Substitutions in a minibinder against a LuxR family regulator

The target, a LuxR family transcriptional regulator from Streptomycetaceae (possibly one domain of it): MVIRSVSRESFRNDPDTLAYAEWLTRLGGQMRTVPSVPIPLIVVDRKLAILPLDVSDPRIGALEVHSPSVVAVVHALFESVWAVATPFGETAPIDEHGCNPMERALLDLISTGCTDDAAARKLGVSLRTVRRIMSGLMFRLDASSRFQAGINAAKRGWL

The starting binder, 64 residues long: MKKYDIKIIRFDSSKESEEDLFKRLLKILSEVLGEEIAKEAEEFAKKHNINIFKVLSNMVGLFQ

The predicted pose of the binder on its target:
Amino acid sequence: MVIRSVSRESFRNDPDTLAYAEWLTRLGGQMRTVPSVPIPLIVVDRKLAILPLDVSDPRIGALEVHSPSVVAVVHALFESVWAVATPFGETAPIDEHGCNPMERALLDLISTGCTDDAAARKLGVSLRTVRRIMSGLMFRLDASSRFQAGINAAKRGWL
Amino acid sequence: MKKYDIKIIRFDSSKESEEDLFKRLLKILSEVLGEEIAKEAEEFAKKHNINIFKVLSNMVGLFQ
Repeated sequence: MVIRSVSRESFRNDPDTLAYAEWLTRLGGQMRTVPSVPIPLIVVDRKLAILPLDVSDPRIGALEVHSPSVVAVVHALFESVWAVATPFGETAPIDEHGCNPMERALLDLISTGCTDDAAARKLGVSLRTVRRIMSGLMFRLDASSRFQAGINAAKRGWL
Repeated sequence: MKKYDIKIIRFDSSKESEEDLFKRLLKILSEVLGEEIAKEAEEFAKKHNINIFKVLSNMVGLFQ
């Protein structure tokens, strides 16, 4: 059996996540990370899927899905995320503009009008971390303000 | 038997623990994957006091 797991990047130093990753590795499984998990799920071959009943609150319940069409959709979603995820413990690849996945994700969120607080929640990091990443982006964009960073990013095709 | 089913699993913390919910999910998985894997997962979770909702924040694919 092959086990593949995708976790939020911000969990890399979490003791529970590290224990889980070690256990998966001992079973011959693979773990990858993304800045934000679009929807938590478990998919078993093309036979079974387990989804949250409410994406915003996992404590409400889950859906046990045996329907082949729905399981196929869940499987396809898993594969699409897996394909772009970074192997756990590796340095995430940078894009053509020198942005790692976290920096790219932050830039995209800000471009849609997210506040730093909202971005921090969506990325699973502290407000301080968001501000540190933003400061680095502003430096690379030759910007003295967040507004100027947005203009320069758009002019350079980063957005 | 369950070929086309979609079932709702409700969690009520006033009636069952997080550990009980985890066992329910493992039982469902064992019907497809077998009991040995489910037992190993349960032993790991107990040994490390794994928070079930942290595990359920991931995307997990199990392939035979």

The site is a set of target strands flanked by helices. The binder's first strand pairs with the target's Ile60 to Ser67 stretch, its last strand runs between the target's N-terminal segment and Leu41 to Asp45, and its helices cover target side chains such as Trp23 and Ile50. All structures and binding changes here are computed, not measured. Each variant is built on the current lead, the best design so far, and compared with it.

1. F11V shrinks the binder's loop residue Phe11, which rests against target Arg59 and shares a backbone hydrogen bond with Ile60. Does this variant hold the target more tightly? Result: Seemingly not; its predicted grip loosens. Val11 keeps the backbone bond but touches target Gly61 instead of Arg59, probably lacking the ring's reach. The starting design remains the current lead.

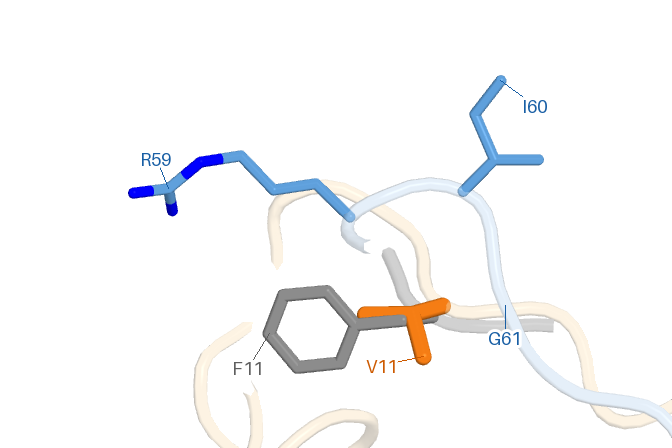
F11V beside target Arg59, Ile60 and Gly61, with the old side chain gray, the new one orange and target residues blue. Throughout, dashed lines are the polar contacts of just the one model drawn; the discussion ignores those that don't recur across predictions.

2. G61I adds a side chain to the binder's last strand, where Gly61 bonds to the backbone of target Arg4. Should this variant bind worse than the current lead? Result: No, it is predicted to bind better, and G61I is carried forward. Ile61 touches target Ile42 and pairs with Leu41 and Val43, previously the partners of binder Val60. The strand appears to slide by one residue, perhaps into an alignment that buries its hydrophobic side chains better.

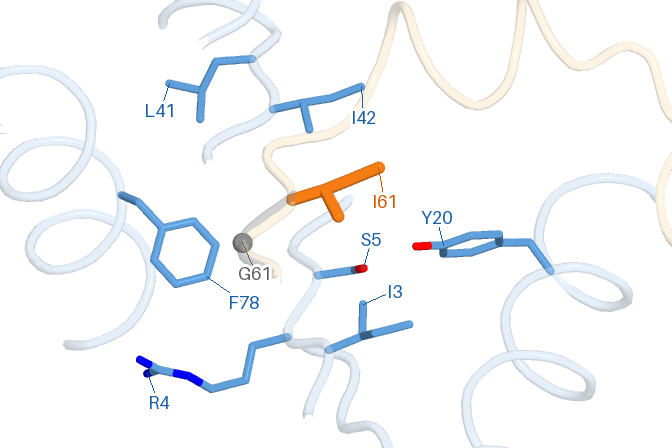
G61I among target Arg4, Leu41, Ile42 and their neighbours.

3. L25F enlarges Leu25, which meets target Ile50 from the binder's first helix. Does this improve, impair or maintain binding? Result: It likely impairs binding, by prediction, and is dropped. Phe25 still meets Ile50, but binder Leu29 loses its contact there. The rigid ring may crowd a surface that leucine already fits.

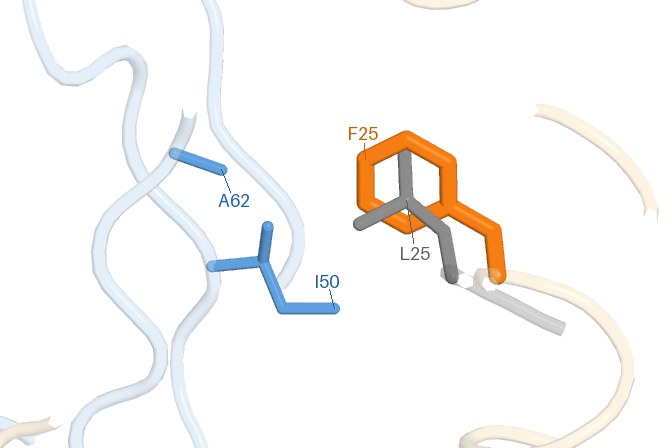
L25F near target Ile50 and Ala62.

4. K7H alters the binder's first strand, where Lys7 lies against target Glu64 and bonds to its backbone. Is the hold any tighter? Result: Seemingly not; the modelled grip stays similar, and Lys7 is retained. His7 makes the same contacts, which suggests that the backbone does most of the work here.

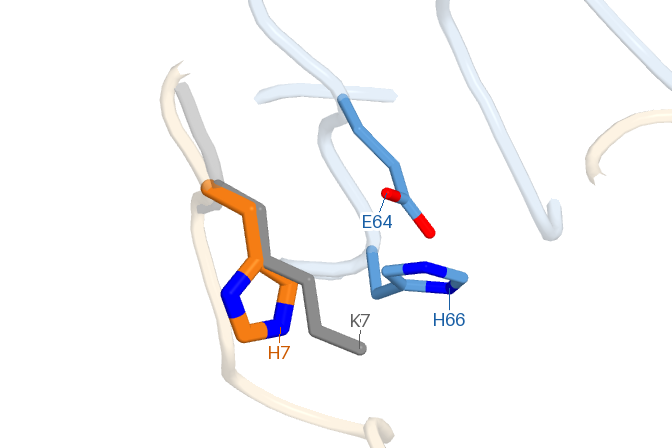
K7H near target Glu64 and His66.

5. D12E lengthens Asp12, a binder loop residue with no consistent target contact. Should we expect weaker binding? Result: No, predicted binding is stronger, and D12E joins the current lead. Glu12 only brushes target Arg59 and Ile60. Meanwhile binder Phe11 gains target Ala62 and binder Leu21 reaches Ile50 and Glu64, although binder Glu18 loses its salt bridge to Arg59. The benefit may come from this resettling more than from glutamate's own contacts.

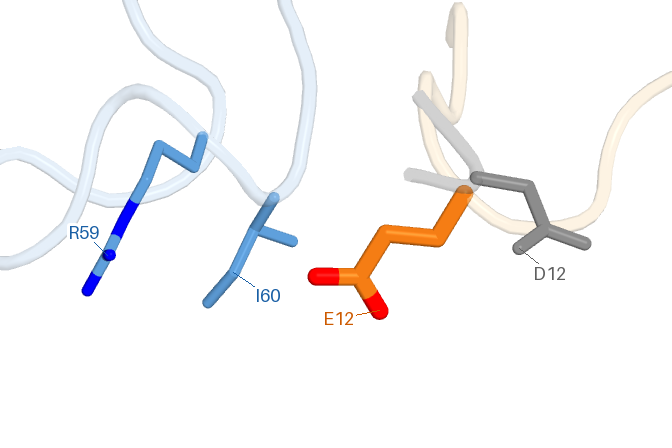
D12E beside target Arg59 and Ile60.

6. K7E reverses the charge of binder Lys7, the strand partner of target Glu64. Is binding improved, impaired or maintained? Result: It is expected to be maintained, and the current lead stands. Glu7 no longer leans against Glu64 but keeps the backbone bond. Since even a like charge is tolerated, side-chain attraction probably adds little here.

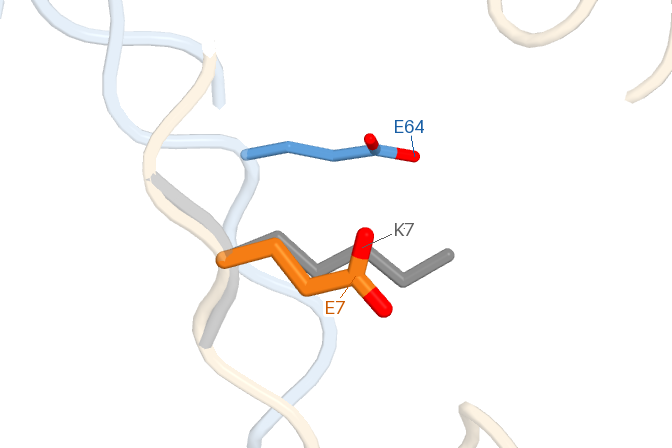
K7E opposite target Glu64.

7. Q64V replaces the binder's terminal Gln64, which hydrogen-bonds to target Arg4 and to the backbone of Val2. Does this variant hold on more firmly? Result: Apparently not; the computed grip is similar, so Gln64 stays. Val64 keeps the Val2 bond and gives up Arg4. A polar contact at a chain end may be worth little because water can replace it.

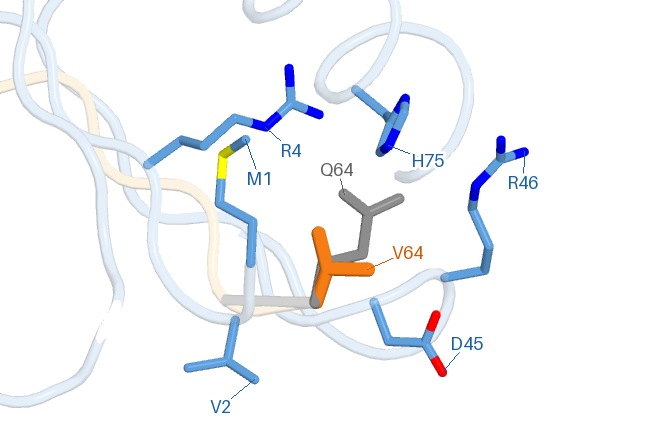
Q64V with target Val2, Arg4, Asp45 and His75.

8. N58L/M59F changes the entry to the binder's last strand. Asn58, in the loop, touches the target's Phe11, while Met59 lies against target Ser7 and Tyr20 and pairs with Leu41. Should the variant bind worse? Result: Yes, it is predicted to bind far worse and is discarded. Leu58 still touches target Phe11, and Phe59 keeps Tyr20 and Leu41 but loses Ser7. Binder Leu56 also parts from Leu41. These modest changes do not explain so large a drop, and this variant alone cannot assign the blame.

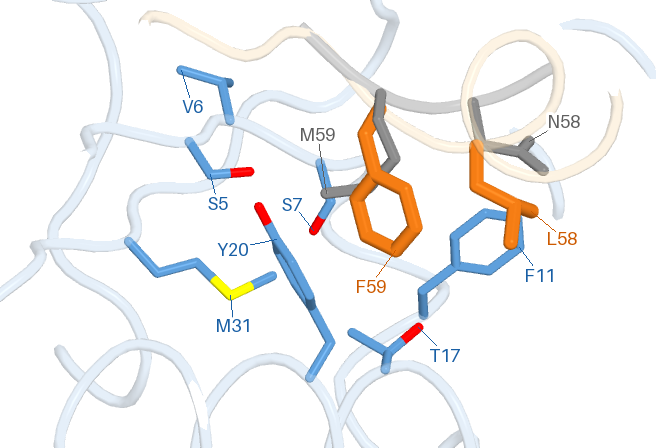
N58L/M59F near target Ser7, Phe11 and Tyr20.

9. K54R swaps one positive side chain for another in the binder's third helix, where Lys54 has no lasting target contact in the current lead. Does it help, hurt or preserve binding? Result: It likely preserves predicted binding and is not adopted. Arg54 forms a salt bridge with target Asp16, but the cost of ordering and desolvating the side chains may cancel the attraction.

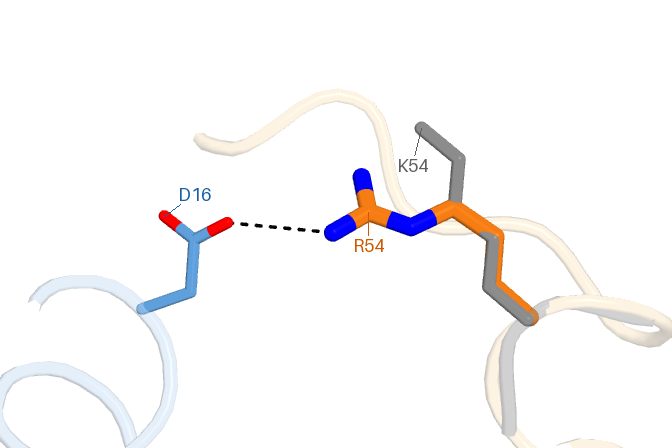
K54R beside target Asp16.

10. D5N neutralizes Asp5, a binder loop residue bonded through its backbone to target His66 and Ser67. Does the grip tighten? Result: Seemingly not; it is predicted to stay similar, and Asp5 remains. Asn5 preserves the pairing, and both it and binder Lys3 now touch His66. The pairing, which needs no charge, is probably what matters.

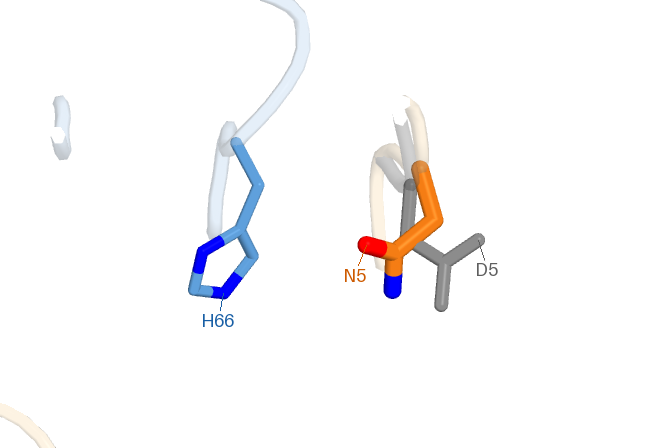
D5N beside target His66.

11. N58L/L62S replaces binder Asn58, next to target Phe11, and Leu62 of the last strand, which pairs with target Arg4 and nestles among Val43, His75 and Phe78. Should this variant fall behind the current lead? Result: Yes, its computed binding is far worse, and neither substitution is kept. Ser62 loses those contacts and pairs with target Val43 and Asp45, as position 62 does in the starting design, while Leu58 moves to Ser7 and Tyr20. The strand seems to slip back. Losing a hydrophobic side chain could contribute, but the effect of L62S is not isolated.

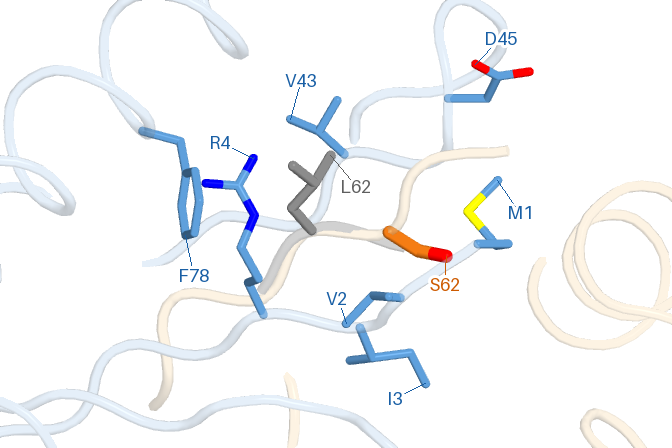
L62S among target Arg4, Val43, Asp45 and Phe78.

12. M59F alone puts a ring in place of binder Met59, which contacts target Ser7, Tyr20 and the Leu41 backbone. Does it improve, impair or maintain binding? Result: It likely maintains modelled binding, so Met59 stays. Phe59 reproduces these contacts, suggesting room for either large hydrophobic residue and pointing to N58L as the trouble in variant 8.

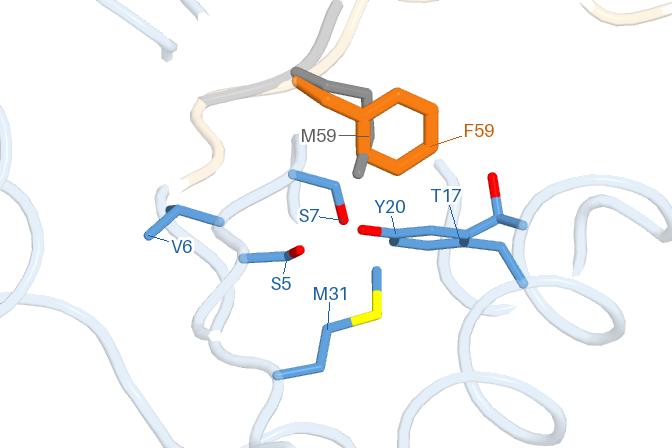
M59F near target Ser7, Tyr20 and Met31.

13. N58L alone makes binder Asn58, the loop neighbour of target Phe11, hydrophobic. Should binding suffer? Result: Yes, it is predicted to be far worse, and Asn58 is retained. Leu58 shifts to target Ser7 and Tyr20 and pairs with Leu41, echoing the starting alignment. Variant 8 fares badly without that shift, so slippage cannot be the whole reason. Asparagine may support a turn that leucine adopts poorly, which would fit every variant containing N58L.

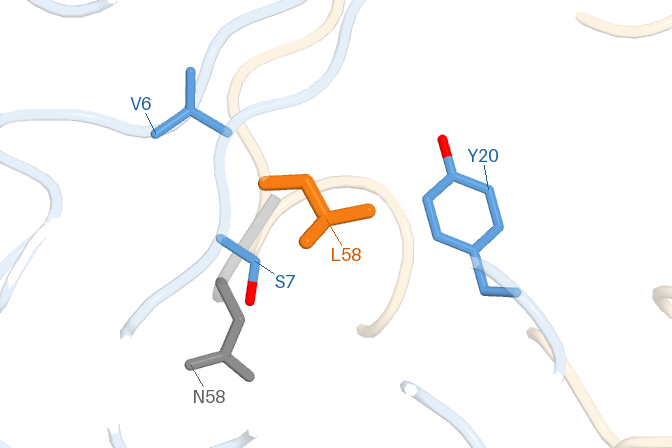
N58L near target Val6, Ser7 and Tyr20, with the old binder laid onto the new pose.

14. F11Y adds a hydroxyl to binder Phe11, which now lies along target Arg59, Ile60, Gly61 and Ala62. Is binding strengthened, weakened or unchanged? Result: It is expected to weaken, so Phe11 stays. Tyr11 keeps the other contacts, including the Ile60 backbone bond, but loses Ala62. The polar tip may stop the ring from settling as closely.

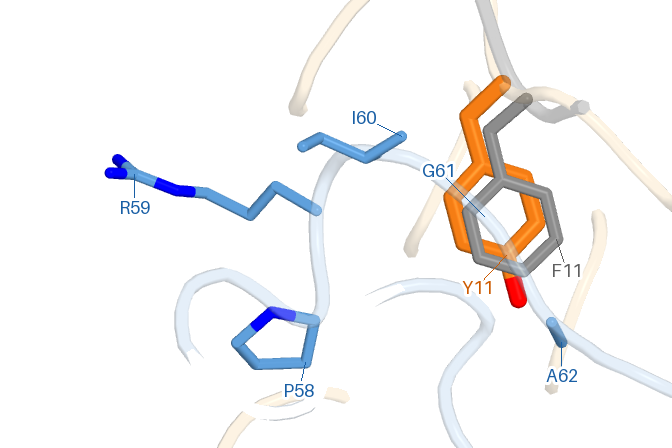
F11Y along target Pro58 to Ala62.

15. I9K puts a charge in the binder's first strand, where Ile9 bonds to the backbone of target Ala62. Does this variant hold on more tightly? Result: Seemingly not; its predicted grip loosens greatly, and it is set aside. Lys9 pairs with target Glu64 instead, binder Phe11 pairs with Ala62, and binder Tyr4 and Ile6 lose Pro68 and Val65. The strand appears displaced by two residues, perhaps because lysine is drawn to Glu64 and favors a strand less than isoleucine does.

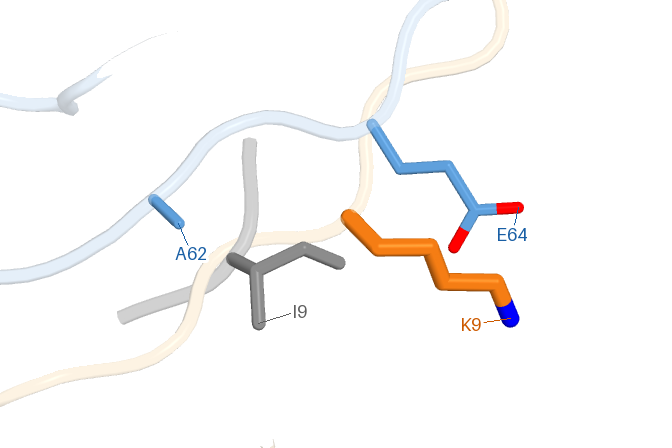
I9K near target Ala62 and Glu64.

16. F53A/V60M trims Phe53, which touches target Arg59 from the binder's third helix, and lengthens Val60 of the last strand, which pairs with target Val6 and contacts Leu41 and Phe78. Should this variant bind worse? Result: No, it is predicted to bind better, and both substitutions are carried forward. Ala53 only grazes target Pro58 and Arg59. Met60 keeps valine's contacts and also presses against Val6, Val37 and Val81. Fuller occupation of this hydrophobic pocket is a plausible reason, but neither substitution is tested alone, so the credit belongs to the pair.

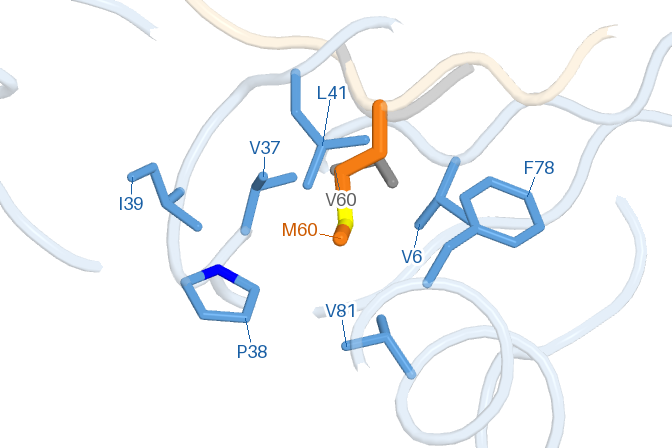
V60M among target Val6, Val37, Leu41, Phe78 and Val81.

17. M59F is now made beside Met60, with binder Met59 touching target Tyr20 and pairing with Leu41. Does it improve, impair or maintain binding here? Result: It likely maintains computed binding, and the current lead stands. Phe59 adds target Ser7 and Met31 to the existing contacts without benefit, perhaps because methionine already covers the useful surface.

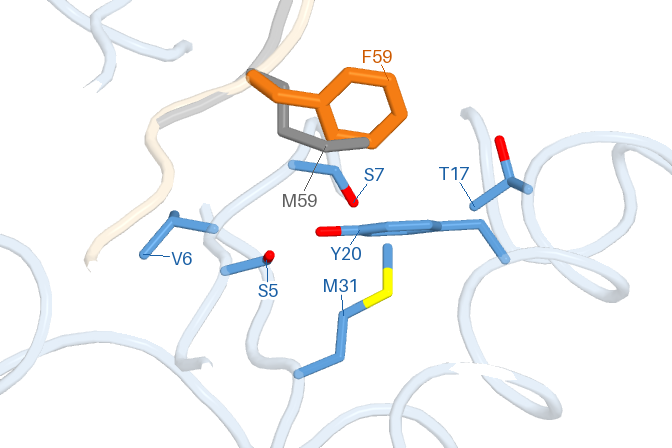
M59F beside target Ser7, Tyr20 and Met31.

The best design overall is variant 16, which carries D12E/F53A/V60M/G61I and is predicted to bind far better than the start, with a confidently modelled interface.

Its sequence: MKKYDIKIIRFESSKESEEDLFKRLLKILSEVLGEEIAKEAEEFAKKHNINIAKVLSNMMILFQ

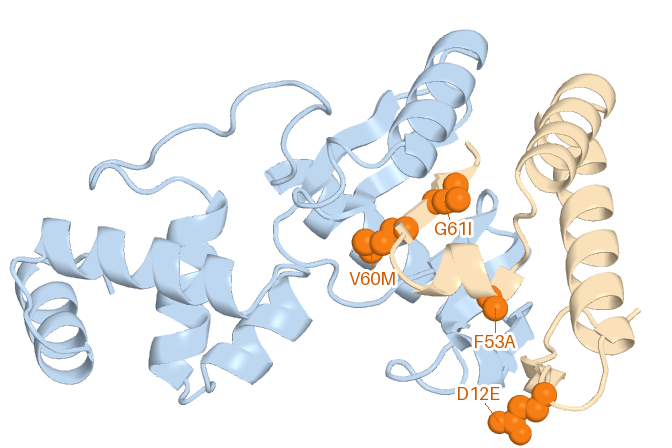
The final complex, with the target pale blue, the binder pale orange and side chains that differ from the start as orange spheres.

For this target, the predictions favor a binder whose two strands pair with the target's backbone in a particular alignment. On the binder's last strand they favor hydrophobic side chains: isoleucine at 61, paired with target Leu41 and Val43, and methionine or phenylalanine at 59, against Tyr20. Methionine at 60, reaching toward target Val37 and Val81, is favored together with alanine at 53. Binder Leu62 and Phe63 complete this hydrophobic run in the best design. Elsewhere in the binder, the predictions favor asparagine at 58, isoleucine at 9, phenylalanine at 11, glutamate at 12 and leucine at 25.

Binder positions 5, 7, 54 and 64 tolerate the substitutions tried, and even a new salt bridge brings no predicted gain. The predictions argue most strongly against leucine at 58 and lysine at 9, and also against valine or tyrosine at 11 and phenylalanine at 25. Serine at 62 is suspect, though it is seen only alongside N58L.